Designing a nanobody against a DUF3192 domain-containing protein

How can a nanobody grip a surface where oily side chains lie among charged and polar ones? Covering the oily parts is favorable, but any polar group buried along the way needs a new partner to replace water. The target here, a DUF3192 domain-containing protein from Segatella buccae, poses this problem across its strands and neighboring loops.

Target sequence: MSRFAREPVKLGMTKSEVVAKMGTPFRTDTYMEGEKHIDVLYYKENLRVGVTPYDVTTTLLFEDGILKSIKQDDKLLQENSVKVDIDKK

Starting nanobody: QVQLQESGGGLVQAGGSLRLSCAASGTISNFLEDGWYRQAPGKQREWVAGITNGGVTTYADFVKGRFTISRDNAKNTVFLQMNSLKPEDTAVYYCNRAILTLFGLEEPWGKGTQVTVSS

This is the structural model for those sequences.
């Protein structure tokens, strides 16, 4: 039975600490930016609000093994779109 | 945190109309959608309508065409215009805001407002 990791991921954590809390990312990118080693870890979740599905990607950027930025992008997955009234002034 | 306050409920005859309001206060953060839900005595809470942070609206099949959700972003207030009310619409109506966090979704709720539709 997996433990639920409810402790927050914070800036300044190492990559191994983050993976221990968040698990295996579905994607990792590694490259150099100047002399810095950049790792980017991607985590994906599917969420539903009412009837609306959302795809949420959490992107964790590490510089020289240290977490420097956390970004979340939500994408609305509209399988049955509903018209918005555009004629309102 | 986000706090929600519903108002506008009351007693109305079948065929009548009510407009519910939901005033949101507190820190605005990443949220996905505002929604209206209802719960009749002895039943489970059910979704009624939703409006995304970008203004896209969705409706449950049983109320589509009679209810309209909208939001006034300047007043941080969500509305539910309910027309052609039926006794079956009698319920406590709740609004909620779905807030995206690193741990998933948080959905704070208002206290609800009673809507009673008499025959």
């Amino acid at each position: 039975m997996s433990r639920f990791a409810r402790e927050p991921v914070k800036l300044g954590m190492t990559k191994s600490e983050v993976v221990a809390k968040m698990g295996t990312p579905f994607r990792t990118d590694t490259y150099m930016e100047g002399e810095k080693h950049i790792d980017v870890l991607y985590y994906k979740e599917n969420l539903r609000v009412g009837v609306t599905p959302y795809d949420v990607t959490t992107t964790l950027l590490f510089e020289d093994g240290i977490l420097k930025s956390i970004k979340q992008d939500d994408k609305l997955l509209q399988e049955n779109s509903v018209k918005v009234d555009i004629d309102k002034k | 945190q986000v706090q929600l306050q519903e108002s506008g409920g009351g007693l109305v005859q079948a065929g009548g109309s009510l407009r519910l309001s939901c005033a949101a206060s507190g820190t605005i953060s990443n949220f996905l959608e505002d929604g209206w839900y209802r719960q009749a005595p002895g039943k489970q809470r059910e979704w009624v309508a939703g409006i995304t942070n970008g203004g896209v609206t969705t409706y449950a099949d049983f109320v589509k065409g009679r209810f309209t959700i909208s939001r006034d972003n300047a007043k941080n207030t969500v509305f539910l215009q309910m027309n052609s009310l039926k006794p079956e619409d009698t319920a406590v109506y709740y609004c909620n805001r779905a807030i995206l966090t690193l741990f998933g979704l948080e959905e704070p709720w208002g206290k609800g407002t009673q809507v009673t539709v008499s025959s």

All structures and outcomes here come from computation, and none has been measured. Numbering runs sequentially along each chain rather than by an antibody convention. Substitutions are always in the binder, and target residues are labeled as such. Each round is compared with the reference, the best design so far.

Round 1 makes L32Y/E33S/T57I. In CDR1, L32 packs against target Y54 and D74, with a backbone hydrogen bond to Y54, while E33 touches target V49 and hydrogen-bonds to target T52 and Y54. T57 in CDR2 has no steady contact. The variant is predicted to bind worse. It has no reliable pose, though added bulk at 32 and the loss of glutamate's hydrogen bonds are both plausible causes.

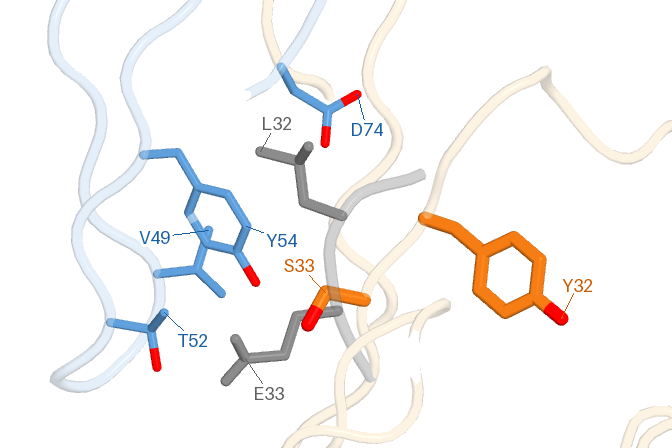
L32Y and E33S on the reference pose near target V49, T52, Y54 and D74, with old side chains gray, new ones orange and target residues blue. In every panel, a dashed line is a polar contact in that particular model; the text follows the consensus of the predictions, so the two can differ.

Round 2 pairs the same tyrosine with CDR3 changes in L32Y/L102F/F103A. L32 lies against target Y54 and D74, L102 against target I70, and F103 against target P8. This set is expected to hurt. No convincing complex emerges, and the cost cannot be divided among the substitutions.

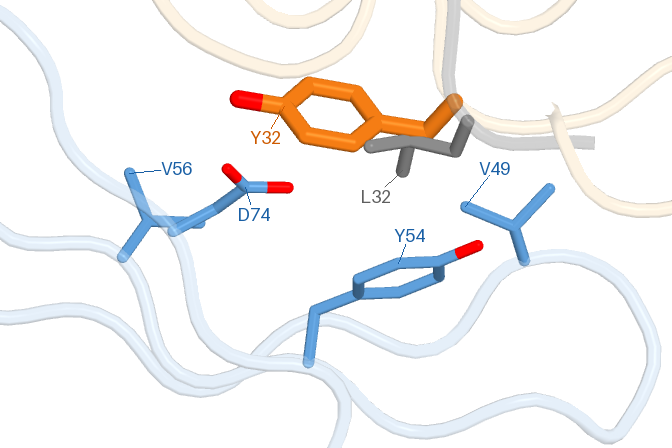
L32Y beside target V49, Y54, V56 and D74.

Round 3 tries L32F/G104S/L105M. Besides L32, it alters G104, which grazes target E45, and L105, which rests on target L47. The result is a poorer predicted binder, with no dependable pose. Serine may restrict a loop that needs glycine's freedom, although the other changes could equally be responsible.

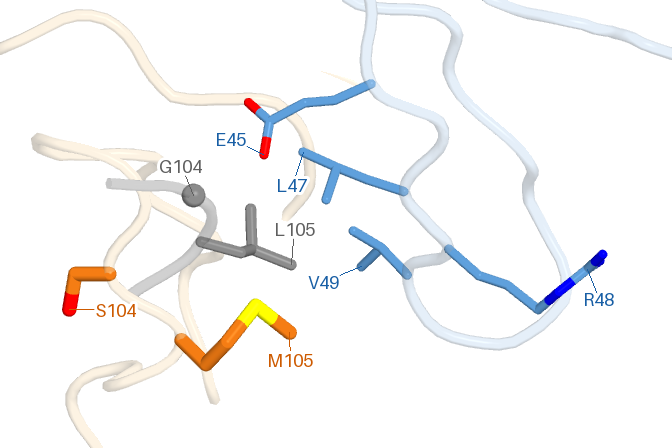
G104S and L105M on the reference pose near target E45, L47, R48 and V49.

Round 4, L32I/E33I/F103R, replaces the CDR1 pair on target Y54 and the ring on target P8. It is predicted to be harmful, and its placement is uncertain. Isoleucine cannot make glutamate's side-chain hydrogen bonds, and arginine brings charge to a nonpolar contact, so either may contribute. The starting design remains the reference.

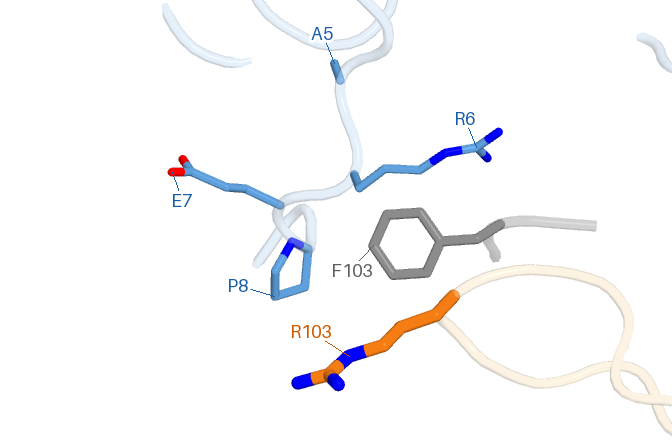
F103R on the reference pose near target A5, R6, E7 and P8.

Round 5 makes T52S in CDR2, where threonine only brushes target Y54 and L76. The substitution is expected to help, and it is carried forward. S52 packs on target Y54, binder L32 gains target L47 and V49, and binder N53 hydrogen-bonds to target D74, although binder T58 loses target V51. Removing a methyl group probably lets both loops settle more snugly.

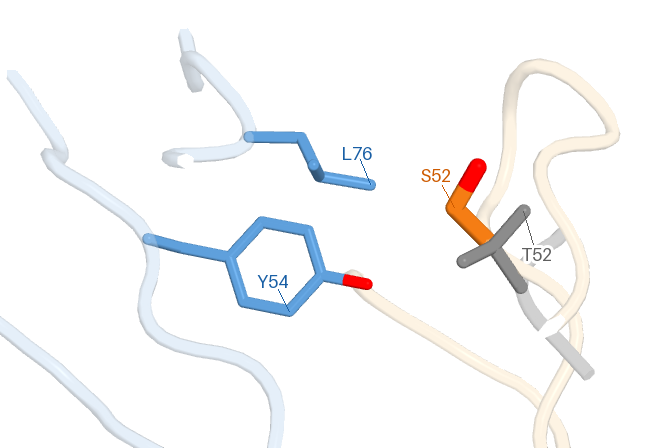
T52S beside target Y54 and L76.

Round 6 tests F103Y in CDR3, where phenylalanine now contacts target V9 and M22. The change is predicted to be harmless but no help, so the reference stays. Tyrosine lies against target F4 instead, apparently trading one nonpolar contact for another.

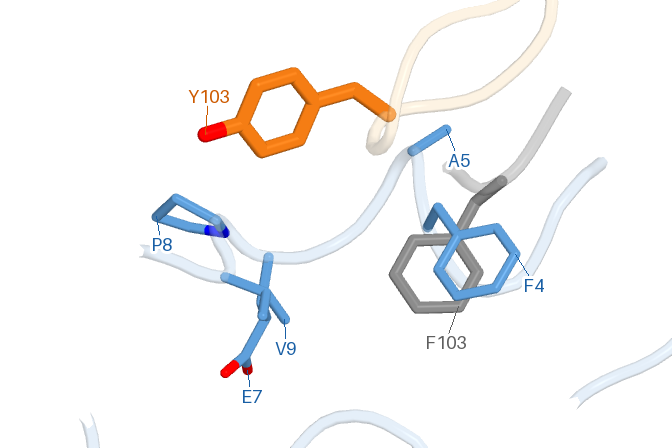
F103Y near target F4, A5, P8 and V9, with the old binder laid onto the new pose.

Round 7 combines V56Y/T101I/L102G. In CDR2, V56 touches target L76. In CDR3, the backbone of T101 hydrogen-bonds to target Q72, and L102 packs against target V9, T58, I70 and Q72. The variant is a better predicted binder and becomes the reference. Y56 reaches target Q78 as well as L76, and I101 lightly touches target R6, P8, V9 and Q72. The backbone of G102 takes over the bond to target Q72, and that of binder G104 gains one to target E45. Glycine may let CDR3 trade side-chain packing for backbone bonds, but no substitution is isolated here.

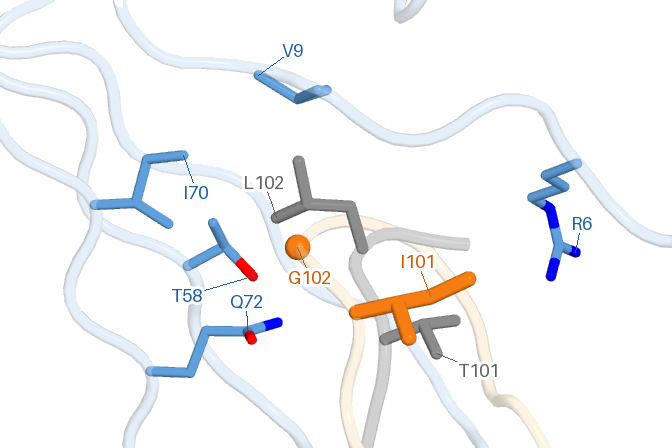
T101I and L102G among target R6, V9, T58, I70 and Q72.

Round 8 returns to F103Y, with phenylalanine now resting on target M22 and E45. This time it is predicted to be helpful, and it is kept. Tyrosine has the same partners and binder Y56 loses target Q78, so the contacts do not explain the gain. The contrast with round 6 suggests that the hydroxyl's value depends on how the surrounding loop positions the ring.

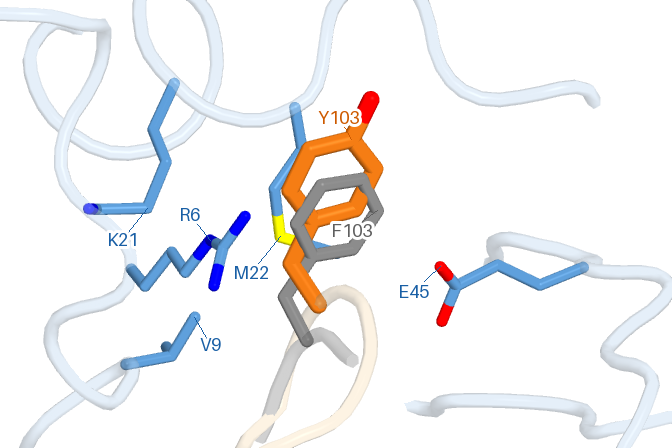
F103Y near target R6, V9, K21, M22 and E45.

Round 9 makes L32F alone. Leucine now sits among target L47, V49, Y54, V56 and D74, with its backbone bonded to Y54. The variant is predicted to bind far worse, and no credible pose is found. Both residues are hydrophobic, so the likely problem is shape: a rigid ring may not fit where leucine does.

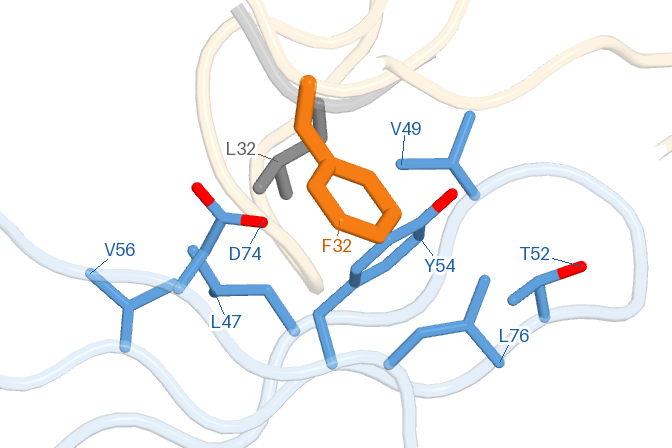
L32F on the reference pose among target L47, V49, Y54, V56 and D74.

Round 10 tries L32F/Y56D/E107F. Along with the enclosed L32, it replaces Y56 on target L76 and CDR3's E107, which skims target V49. It is expected to hurt badly, and the complex cannot be placed reliably. L32F was enough for that alone, so little can be learned about its companions.

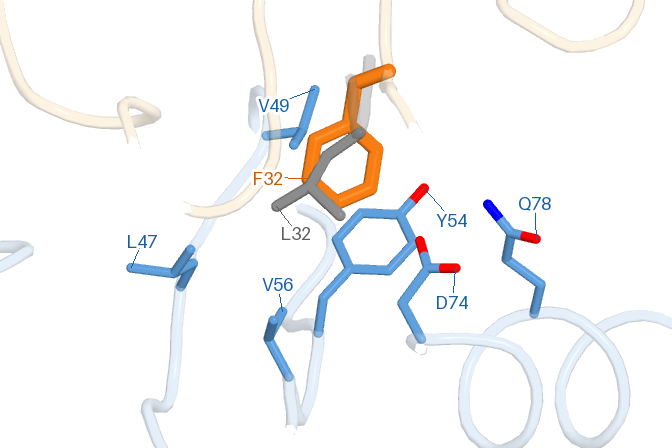
L32F near target L47, V49, Y54, V56, D74 and Q78.

Round 11 makes N53D/L100F/I101P. N53 hydrogen-bonds to target D74, and CDR3's L100 packs on target V56 and Q72. I101 rests on target P8 and forms a backbone-to-backbone hydrogen bond with target V9. This is a much poorer predicted binder, without a trustworthy pose. Aspartate could repel target D74, phenylalanine could crowd its site, and proline has no backbone NH to donate.

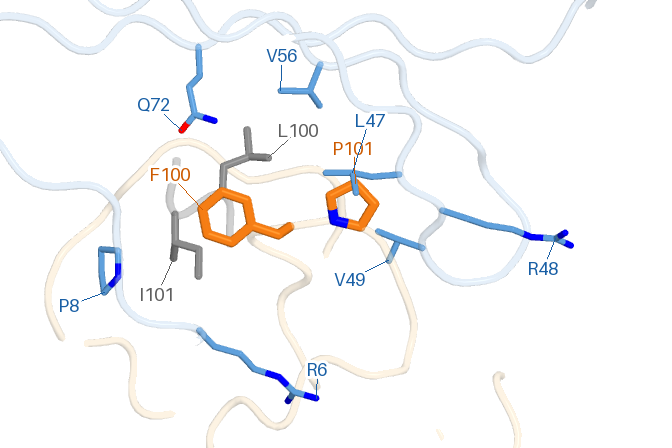
L100F and I101P on the reference pose near target R6, P8, L47, V56 and Q72.

Round 12, L32S/L100E, changes the two leucines that meet on target V56. The pair is predicted to be very harmful, and no stable placement results. Serine probably leaves the nonpolar patch unfilled, while glutamate would pay to bury its charge there.

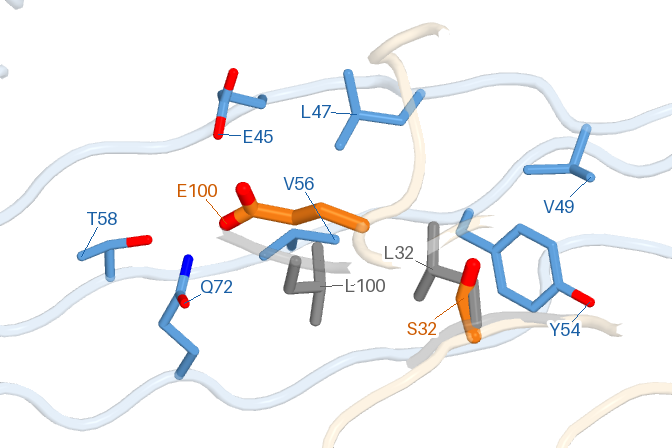
L32S and L100E on the reference pose near target L47, V49, Y54, V56 and Q72.

Round 13 makes L100A, shortening the side chain on target V56 and Q72. It is predicted to bind worse. Alanine still touches target V56, and its backbone bonds to target Q72. Binder Y103 gains hydrogen bonds to target R6 and E7 but leaves target E45, while binder I101 and G102 lose their backbone bonds to target V9 and Q72. Leucine's size and shape seem to hold CDR3 in register.

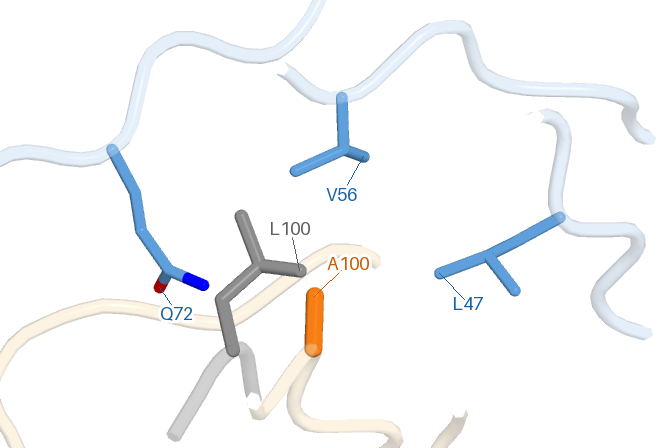
L100A beside target L47, V56 and Q72.

Round 14 tests L32H/G102F/E107K. L32 fills its patch beside target Y54, G102 bonds through its backbone to target Q72, and E107 just reaches target V49. The combination is expected to hurt severely. With no reliable pose, the cause is open, though a polar ring at 32 and bulk at 102 are both suspects.

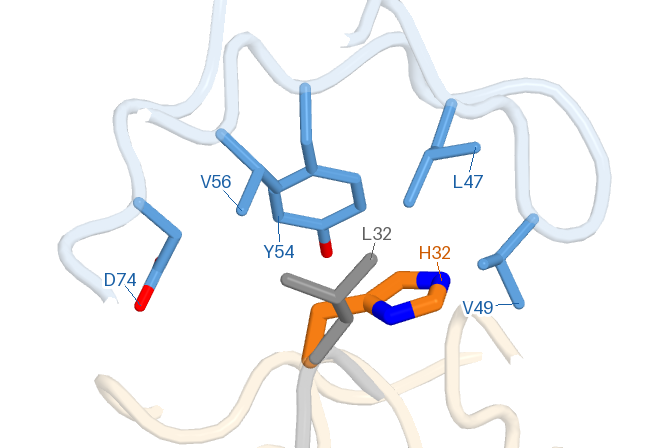
L32H on the reference pose among target L47, V49, Y54, V56 and D74.

Round 15 makes Y56V/I101L/Y103F. Y56 touches target L76, I101 engages target P8 and V9, and Y103 lies on target M22 and E45. The variant is a poorer predicted binder. The new side chains keep similar packing, with F103 adding target R6, but the backbone bonds to target V9 and Q72 disappear, as does binder T58's contact with target V51. Those losses may matter, and round 8 suggests that reverting Y103 also contributes.

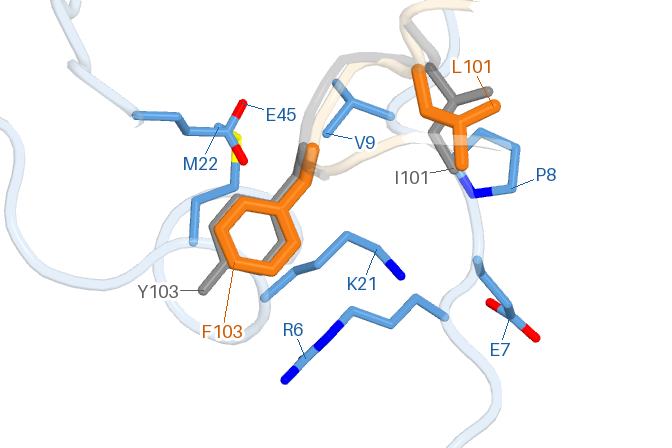
I101L and Y103F near target R6, P8, V9, M22 and E45.

Round 16, N30Q/E106D, alters residues in CDR1 and CDR3 that have no steady target contact. The pair is expected to help and is carried forward. Q30 hydrogen-bonds to the backbone of target Q72, while D106 grazes target A5. Glutamine's extra reach is a plausible explanation, though it is not tested alone.

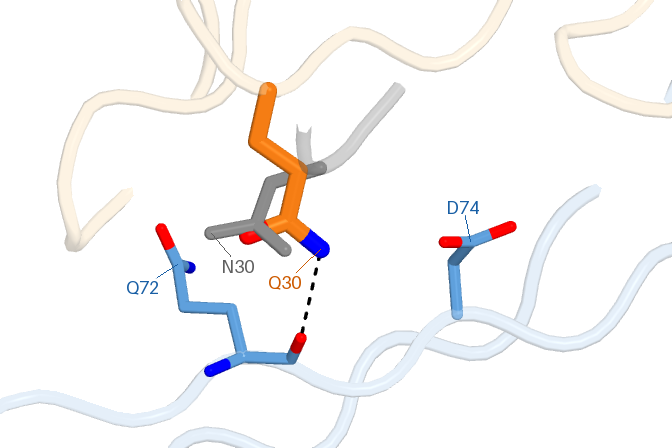
N30Q beside target Q72 and D74.

Round 17 makes L32I/D106Y, replacing the enclosed leucine and the aspartate at the edge of target A5. It is predicted to bind much worse. I32 keeps packing on target V49, Y54 and D74 but loses target L47, V56 and the backbone bond to Y54. Y106 finds no steady partner, and binder Y103 loses target E45. Branching closer to the backbone probably keeps isoleucine from filling leucine's space, although D106Y may share the blame.

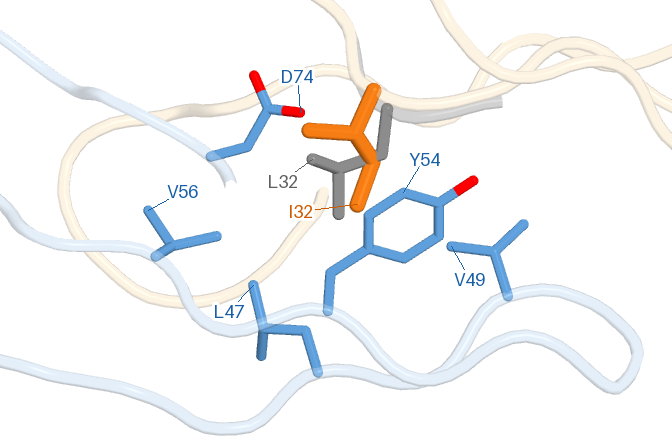
L32I among target L47, V49, Y54, V56 and D74.

The best design overall comes from round 16 and carries N30Q/T52S/V56Y/T101I/L102G/F103Y/E106D. It has a confidently modelled interface and is predicted to bind far better than the start.

Final nanobody: QVQLQESGGGLVQAGGSLRLSCAASGTISQFLEDGWYRQAPGKQREWVAGISNGGYTTYADFVKGRFTISRDNAKNTVFLQMNSLKPEDTAVYYCNRAILIGYGLDEPWGKGTQVTVSS

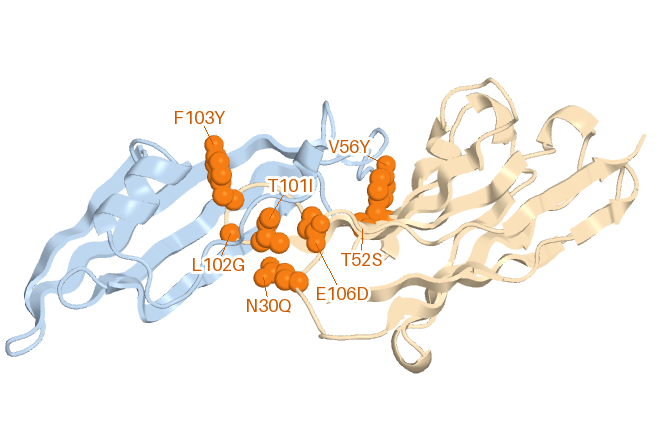
The whole final complex, with the target pale blue, the binder pale orange and side chains that differ from the start as orange spheres.

The predictions favor a closely fitted hydrophobic center over target L47, V49, Y54 and V56, with leucines at binder positions 32 and 100. Binder A98, L105 and framework W47 extend this cover, and a small serine at 52 suits the space beside target Y54. Around the center, the favored design has hydrogen bonds from binder Q30, E33 and N53 to target Q72, Y54 and D74, respectively, and a tyrosine at 56 on target L76. In CDR3, it uses I101, G102 and G104 to make backbone bonds to target V9, Q72 and E45, with tyrosine at 103 against target M22 and E45. The predictions argue against rings, polar residues or even isoleucine at 32, against shrinking or charging position 100, and against changes that disturb the CDR3 backbone bonds, although much of this evidence comes from combined substitutions.